The target was a SHOCT domain-containing protein from Bacteroidota.

Target sequence: MKKLLLAIISLTATTAIAQKQLDELSFEDSQNASVFQQIKNNTKILKYTAADGSVLAVGDTLVIGYPSGSTTSTTAVGGGYRVGAAKARSKTKSSFQTIIMGKPAGFGNVMAAMGGEEPNTAGAEMQGEIVVISEMSVFHKGSRKKPLKLTVLLGDPNGRAFGINKYMSVTDYEKSVLSGEIKSINAPMTREEAIAKLKESKDLLDLGIMAEDEYQALKEELTPIIKSE

Starting minibinder sequence: SAVEDFAQLTKDVLEDAQDYIDIIHERVKKQKNGKKRRKMKRDGDKAQKMANKLWKELHDAGLNLAKLIIVIPKVMSLGMFIMSIEAAN

The two are predicted to dock like this:
């Protein structure tokens, strides 16, 4: 272990590539020209304060929300064509727009770009997955005169792969949260989530696992959420 | 600079390939079929040998653009070999 780690560090240091690192960055600073024009692409961020006030750090968990986009493919059917009418079939498939498989500069995405293809976005099956922040970095939305976006590298909590990719990536964290593709750390519990939690707690109470006072405290906490919507 | 960007891109792709090689080695440990395990191990060890050579070439290239341009296609060839291992499983 130590010998392999030392070898990796040596190889990294000898490649003569120095990656900039910032201890902290806020969304406000990422949008402030006097700040973001001093920051290079691919600068690592240890602690990020999002627009909603939530704080992200490496090692924190996130929950993947709902795909915000769709992919529609159209296939000609019947082998013929008709004047004045389209004979086609469409398939619409929910897809993430801000979450891609692998690293942005990972092998699969580089190959896709060389072939003129779009990045391999995460499929709808990733909905609800619990993931860990492995790395955060910033990139300008164009030239250095444009604001930064936060890219977040996502790992599996147990160190497993997502198919052939060790990671997934959020290409623009703020856009991902706004679109619902990543659940905000500060997002209030929805009515549906509160109902599900209360039902589960009732089951635990009935099984004798949860104490009556614990159940009543939870019910008091969740009841306003359930009633307000 | 453009040279620094090429070097970083090459390093990122090679790191991604190394991560997949590590996953292959973990899968070898879990493979119960002896014939499949031995083949998977041979392929993973071959990929690791290719990666080790490329780490050295990347190190030797530093910020030399001409050398980096030569390394990039070799890293992509490693990636293609890794994908062929996945397709065979």
């Amino acid at each position: 272990m130590k010998k392999l780690l030392l070898a990796i560090i040596s190889l990294t240091a000898t490649t003569a590539i120095a990656q900039k690192q910032l201890d902290e960055l806020s969304f406000e600073d990422s949008q402030n020209a006097s700040v973001f024009q001093q920051i290079k692409n691919n600068t690592k961020i240890l602690k990020y304060t999002a627009a909603d006030g939530s704080v992200l750090a490496v090692g924190d968990t996130l929950v993947i929300g709902y795909p915000s986009g769709s992919t529609t493919s159209t296939t000609a059917v019947g082998g013929g064509y008709r004047v004045g009418a389209a004979k086609a079939r469409s398939k619409t498939k929910s897809s993430f727009q801000t979450i891609i498989m692998g690293k942005p500069a990972g092998f699969g995405n580089v190959m896709a770009a060389m072939g003129g293809e779009e990045p391999n976005t995460a499929g709808a099956e990733m909905q609800g997955e619990i993931v860990v922040i492995s790395e955060m970095s910033v990139f300008h939305k164009g030239s250095r005169k444009k604001p930064l976006k936060l890219t977040v590298l996502l790992g599996d909590p147990n160190g497993r792969a997502f198919g052939i990719n060790k990671y997934m990536s959020v290409t623009d964290y703020e856009k991902s949260v706004l679109s619902g593709e990543i659940k905000s750390i500060n997002a209030p519990m929805t009515r549906e989530e509160a109902i599900a939690k209360l039902k589960e707690s009732k089951d635990l109470l009935d099984l004798g696992i949860m104490a009556e006072d614990e159940y009543q405290a939870l019910k008091e906490e969740l009841t306003p959420i359930i009633k307000s919507e | 600079s453009a040279v620094e960007d090429f070097a970083q891109l090459t390093k990122d792709v090679l790191e991604d390939a190394q991560d997949y090689i590590d996953i292959i080695h973990e899968r070898v440990k879990k493979q119960k079929n002896g014939k499949k395990r031995r083949k998977m191990k041979r392929d993973g060890d071959k990929a690791q040998k290719m990666a080790n050579k490329l780490w050295k070439e990347l190190h030797d290239a530093g910020l030399n653009l001409a050398k980096l341009i030569i390394v990039i296609p070799k890293v992509m060839s490693l990636g293609m070999f890794i994908m062929s291992i996945e397709a065979a499983n």

All structures and outcomes here were computed predictions, and none was checked by experiment.

The first mutant carried G79Y in binder helix 3, where the glycine had grazed target F107. It came out behind the starting design in the prediction and was dropped. The binder could no longer be placed with confidence, perhaps because a tyrosine ring needed more room than was available beside target F107.

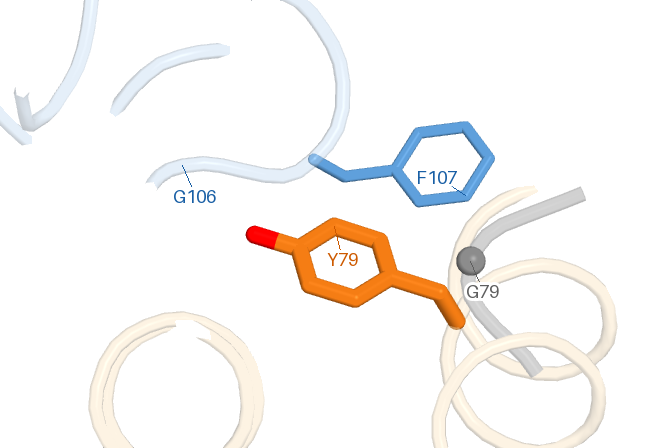
G79Y is shown with the old residue in gray, the new one in orange, and target G106 and F107 in blue. These views use one predicted model apiece and draw its polar contacts as dashes; a bond that most other predictions lack is treated as absent in the text.

A7I enlarged an alanine in binder helix 1 that rested against target I17. The prediction put this mutant behind, so the starting design remained the running best. No reliable pose emerged, and the branched isoleucine may have crowded a spot that accommodated a methyl group.

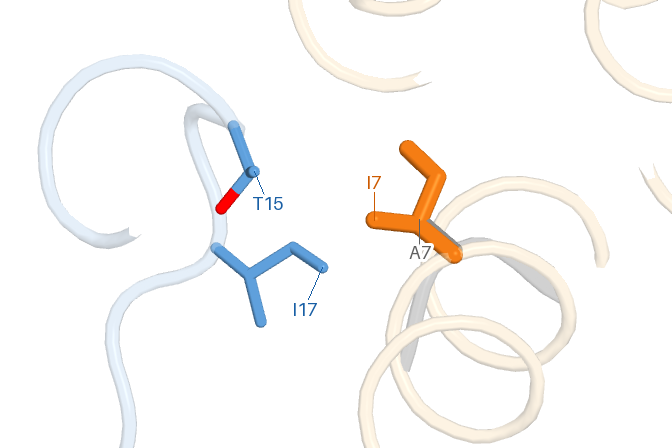
A7I, laid onto the earlier design's pose, is shown with target T15 and I17.

In binder helix 3, E86F replaced a glutamate lying against target I164. This mutant came out ahead in the prediction and became the running best. The phenylalanine kept that contact, while binder M76 lost touch with target V110. A nonpolar ring probably suited the isoleucine's hydrocarbon surface better than a carboxylate, which prefers to stay hydrated.

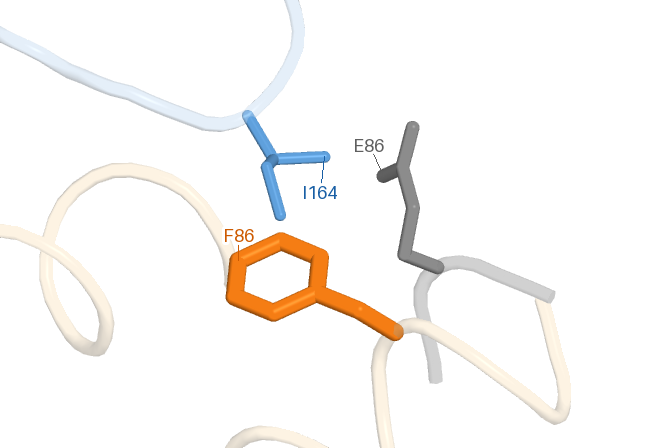
E86F is shown beside target I164.

M80F altered a methionine in binder helix 3 that had no consistent partner on the target. The predicted result was about level with the running best, and methionine stayed. The ring did reach target F107 and M111, a reminder that added contacts need not improve a design.

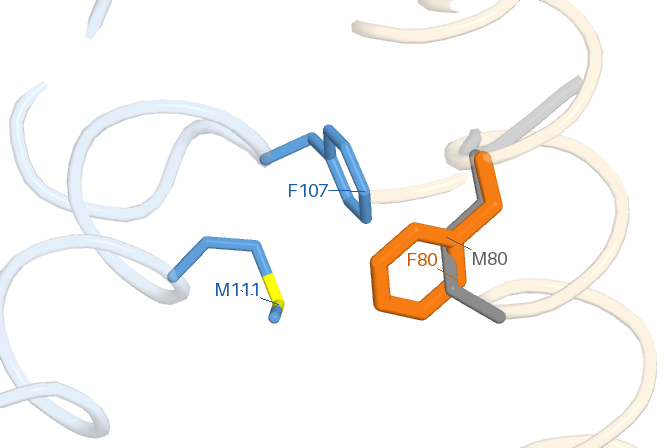
M80F is shown with target F107 and M111, the old binder laid onto the new pose.

D19V removed an aspartate in binder helix 1 that formed salt bridges with target K103 and K166 and also leaned on the latter. It came out far behind in the prediction and was discarded. The binder's placement became uncertain, plausibly because valine offered no negative charge to pair with the lysines.

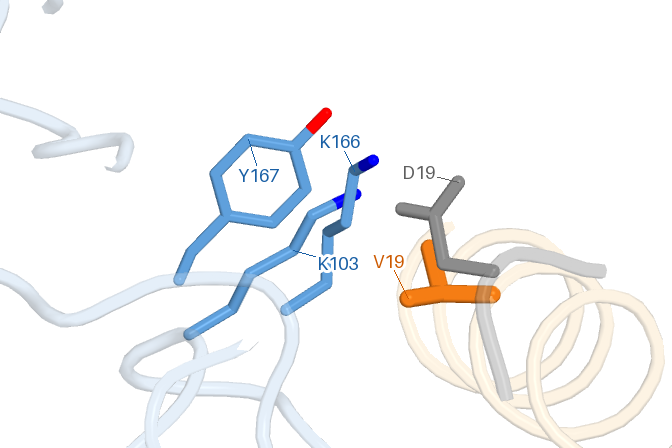
D19V is shown with target K103, K166 and Y167.

M83V shortened a side chain in binder helix 3 that lay against target F107. In the prediction this mutant fell behind, and methionine was retained. There was no dependable pose to inspect, but short, branched valine may have lacked the reach and flexibility to meet the target's ring.

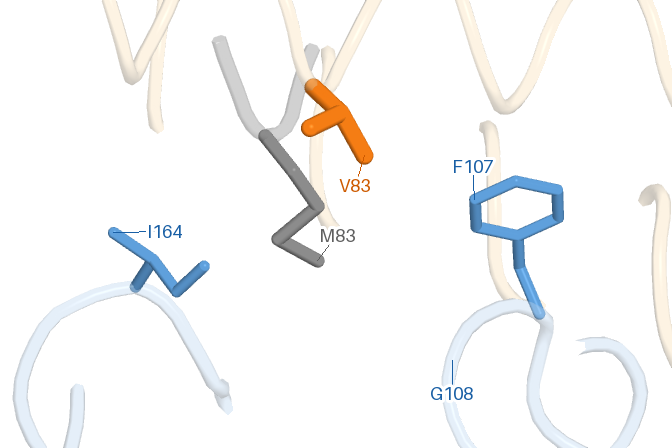
M83V is shown with target F107, G108 and I164.

Near the start of binder helix 1, E4D trimmed a glutamate that only brushed target K40. The mutant came out roughly even and was not kept. Aspartate made no lasting contact, suggesting that the glancing one had contributed little.

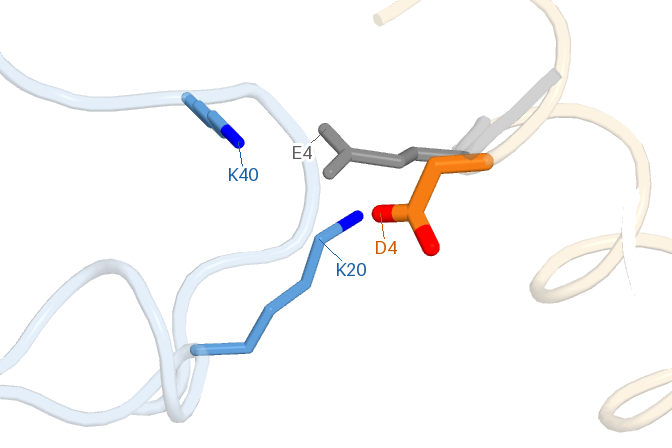
E4D is shown with target K20 and K40.

D19Y put an aromatic ring in place of the binder aspartate paired with target K103 and K166. The prediction left it far behind the running best, so aspartate stayed. As with valine, no trustworthy pose formed. That such different neutral side chains both fared badly pointed to the lost charge as the likely cause.

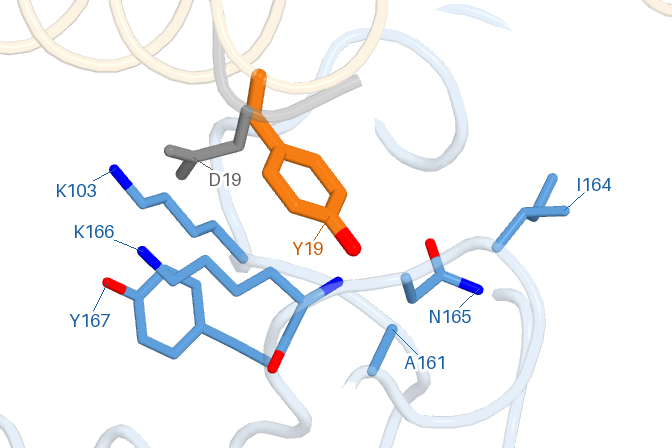
D19Y is shown among target residues including K103, N165 and K166.

Y20K exchanged a tyrosine in binder helix 1 that touched target I164 and N165 and hydrogen-bonded to the latter. It came out far ahead in the prediction and joined E86F in the running best. Lysine preserved the hydrogen bond and the packing against target I164. Elsewhere, binder D12 met target A105, binder E15 formed a salt bridge with target K103, and binder M83 reached target I164, while binder I23 left target K166. The slimmer, more flexible side chain may have let the helices settle better against the target's loops.

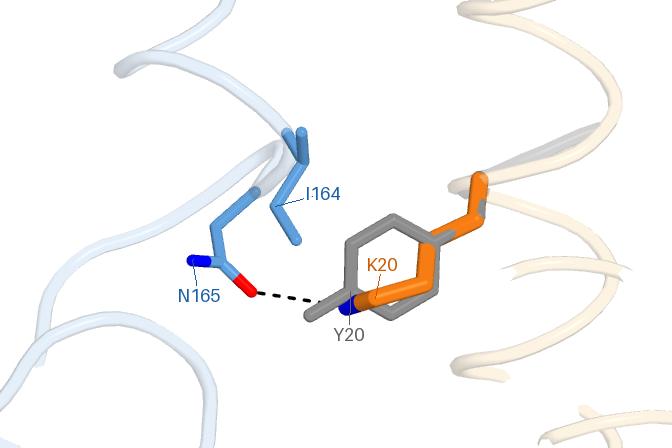
Y20K is shown with target I164 and N165, the old binder laid onto the new pose.

K11Q neutralized a lysine in binder helix 1 that by then had no regular target contact. The prediction was essentially unchanged, and lysine stayed. Glutamine hydrogen-bonded to target T15, but that bond may merely have replaced one with water.

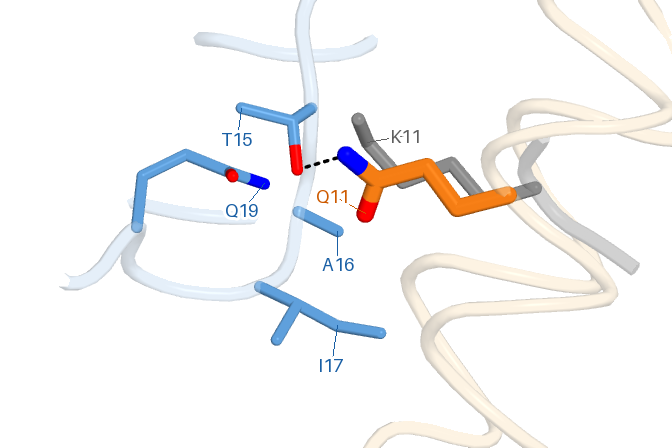
K11Q is shown with target T15, A16, I17 and Q19.

E4V replaced the binder glutamate that now rested on target I17. This mutant finished about level and was set aside. Valine found no steady partner, and together with E4D this suggested that the position mattered little.

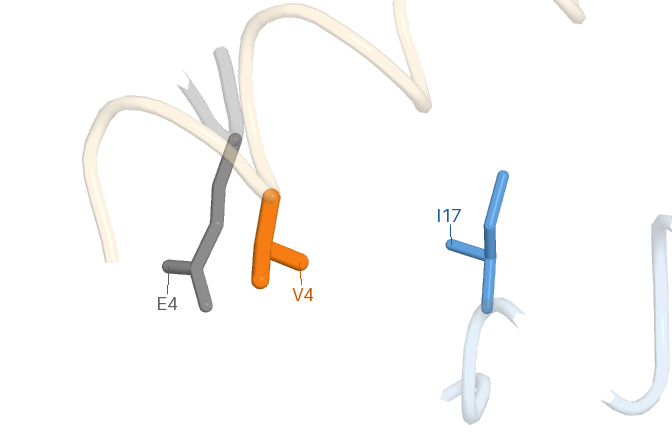
E4V is shown beside target I17.

F86L swapped the binder ring covering target I164 for a smaller nonpolar side chain. It came out behind in the prediction, so phenylalanine remained. Leucine still touched target I164, but binder K20 no longer did, and binder R27 lost its hydrogen bond to the backbone of target G163. With both glutamate and leucine trailing phenylalanine, the broad ring seemed to matter beyond simply being nonpolar.

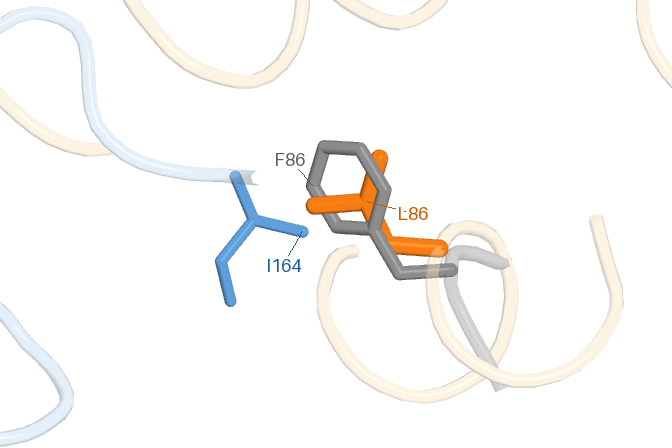
F86L is shown beside target I164.

A7S added a hydroxyl to a binder alanine that was no longer in steady contact with the target. Neither version clearly led in the prediction, and alanine stayed. Serine also made no lasting contact and was probably small enough to disturb nothing.

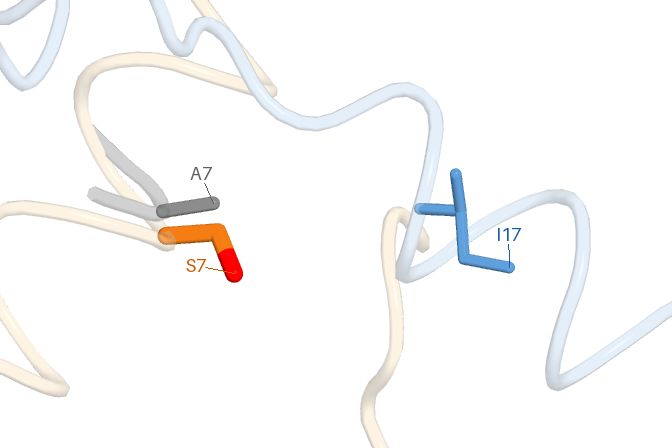
A7S is shown with target I17.

In binder helix 1, Q18F replaced a glutamine with no persistent target partner. The mutant came out about even and was not carried forward. The ring likewise failed to engage the target, which presumably explained the lack of effect.

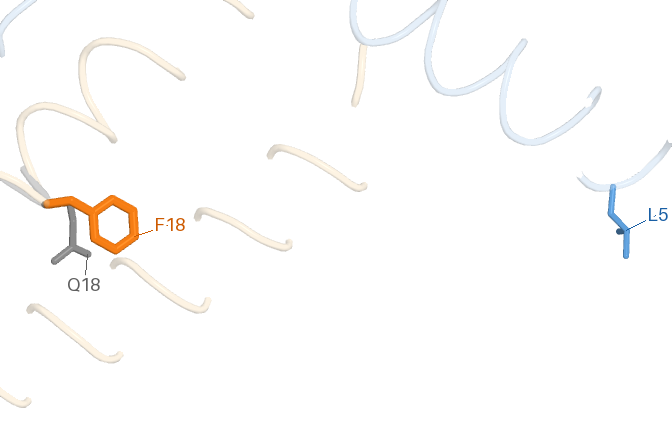
Q18F is shown with target L5.

A17L lengthened an alanine in binder helix 1 that had no stable contact with the target. The prediction placed it ahead, and the change entered the running best. Leucine nestled against target F107, although binder E15 lost its salt bridge to target K103 and binder M76 parted from target M111. Covering more of the hydrophobic ring apparently outweighed those losses.

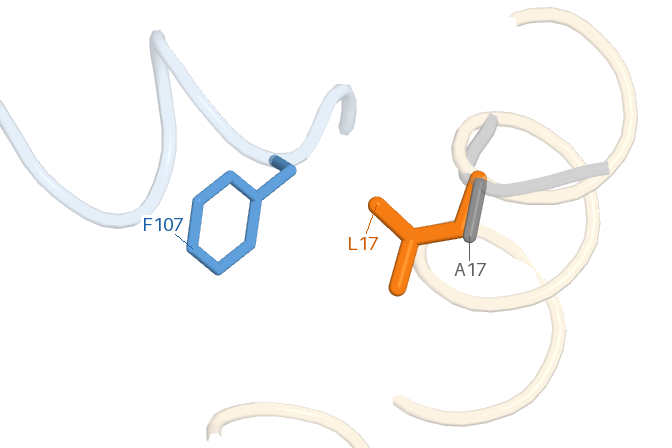
A17L is shown beside target F107.

R27F removed the arginine in binder helix 1 that hydrogen-bonded to the backbone of target G163. It came out roughly level in the prediction, and arginine was kept. The ring only skimmed target G163, and binder K20 lost contact with target I164. The contacts did not explain why these losses cost so little.

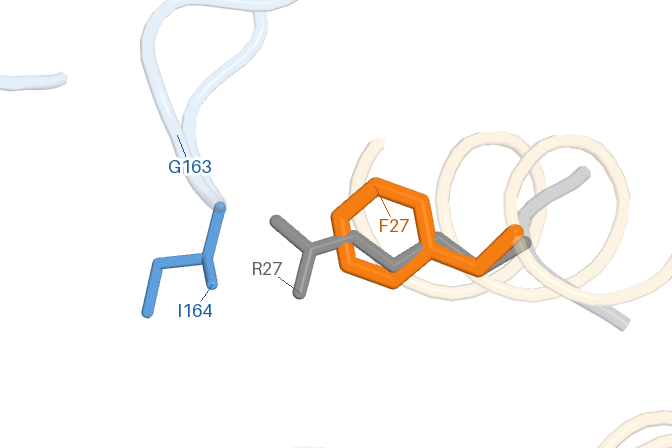
R27F is shown with target G163 and I164.

The best design overall carried A17L/Y20K/E86F and came out far ahead of the start in the prediction, with a confidently modelled interface.

Final sequence: SAVEDFAQLTKDVLEDLQDKIDIIHERVKKQKNGKKRRKMKRDGDKAQKMANKLWKELHDAGLNLAKLIIVIPKVMSLGMFIMSIFAAN

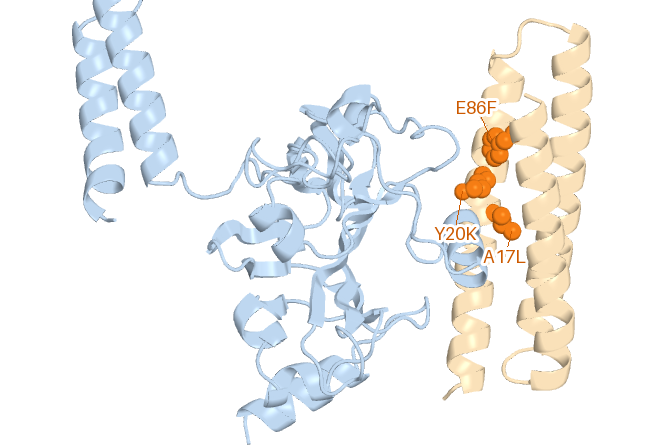
The whole final complex is shown with the target in pale blue, the binder in pale orange, and the A17L/Y20K/E86F side chains as orange spheres.

The predictions favored a binder whose helices 1 and 3 covered target F107 and I164 with nonpolar surface. Binder V13, L17, M76, M80 and M83 gathered around target F107, whose backbone hydrogen-bonded to binder D16. Binder K20, I23, M83 and F86 covered target I164. On the binder, the preferred side chains were leucine over alanine at 17, a long methionine over valine at 83, and an aromatic ring at 86. Among its polar residues, the predictions strongly favored aspartate at 19, facing target K103 and K166, and lysine over tyrosine at 20, hydrogen-bonding to target N165.

The changes tried at binder positions 4, 11, 18, 27 and 80 made little predicted difference. What the predictions advised against was a bulky residue at binder position 7 or 79, a smaller one at 83 or 86, and above all the loss of the negative charge at 19.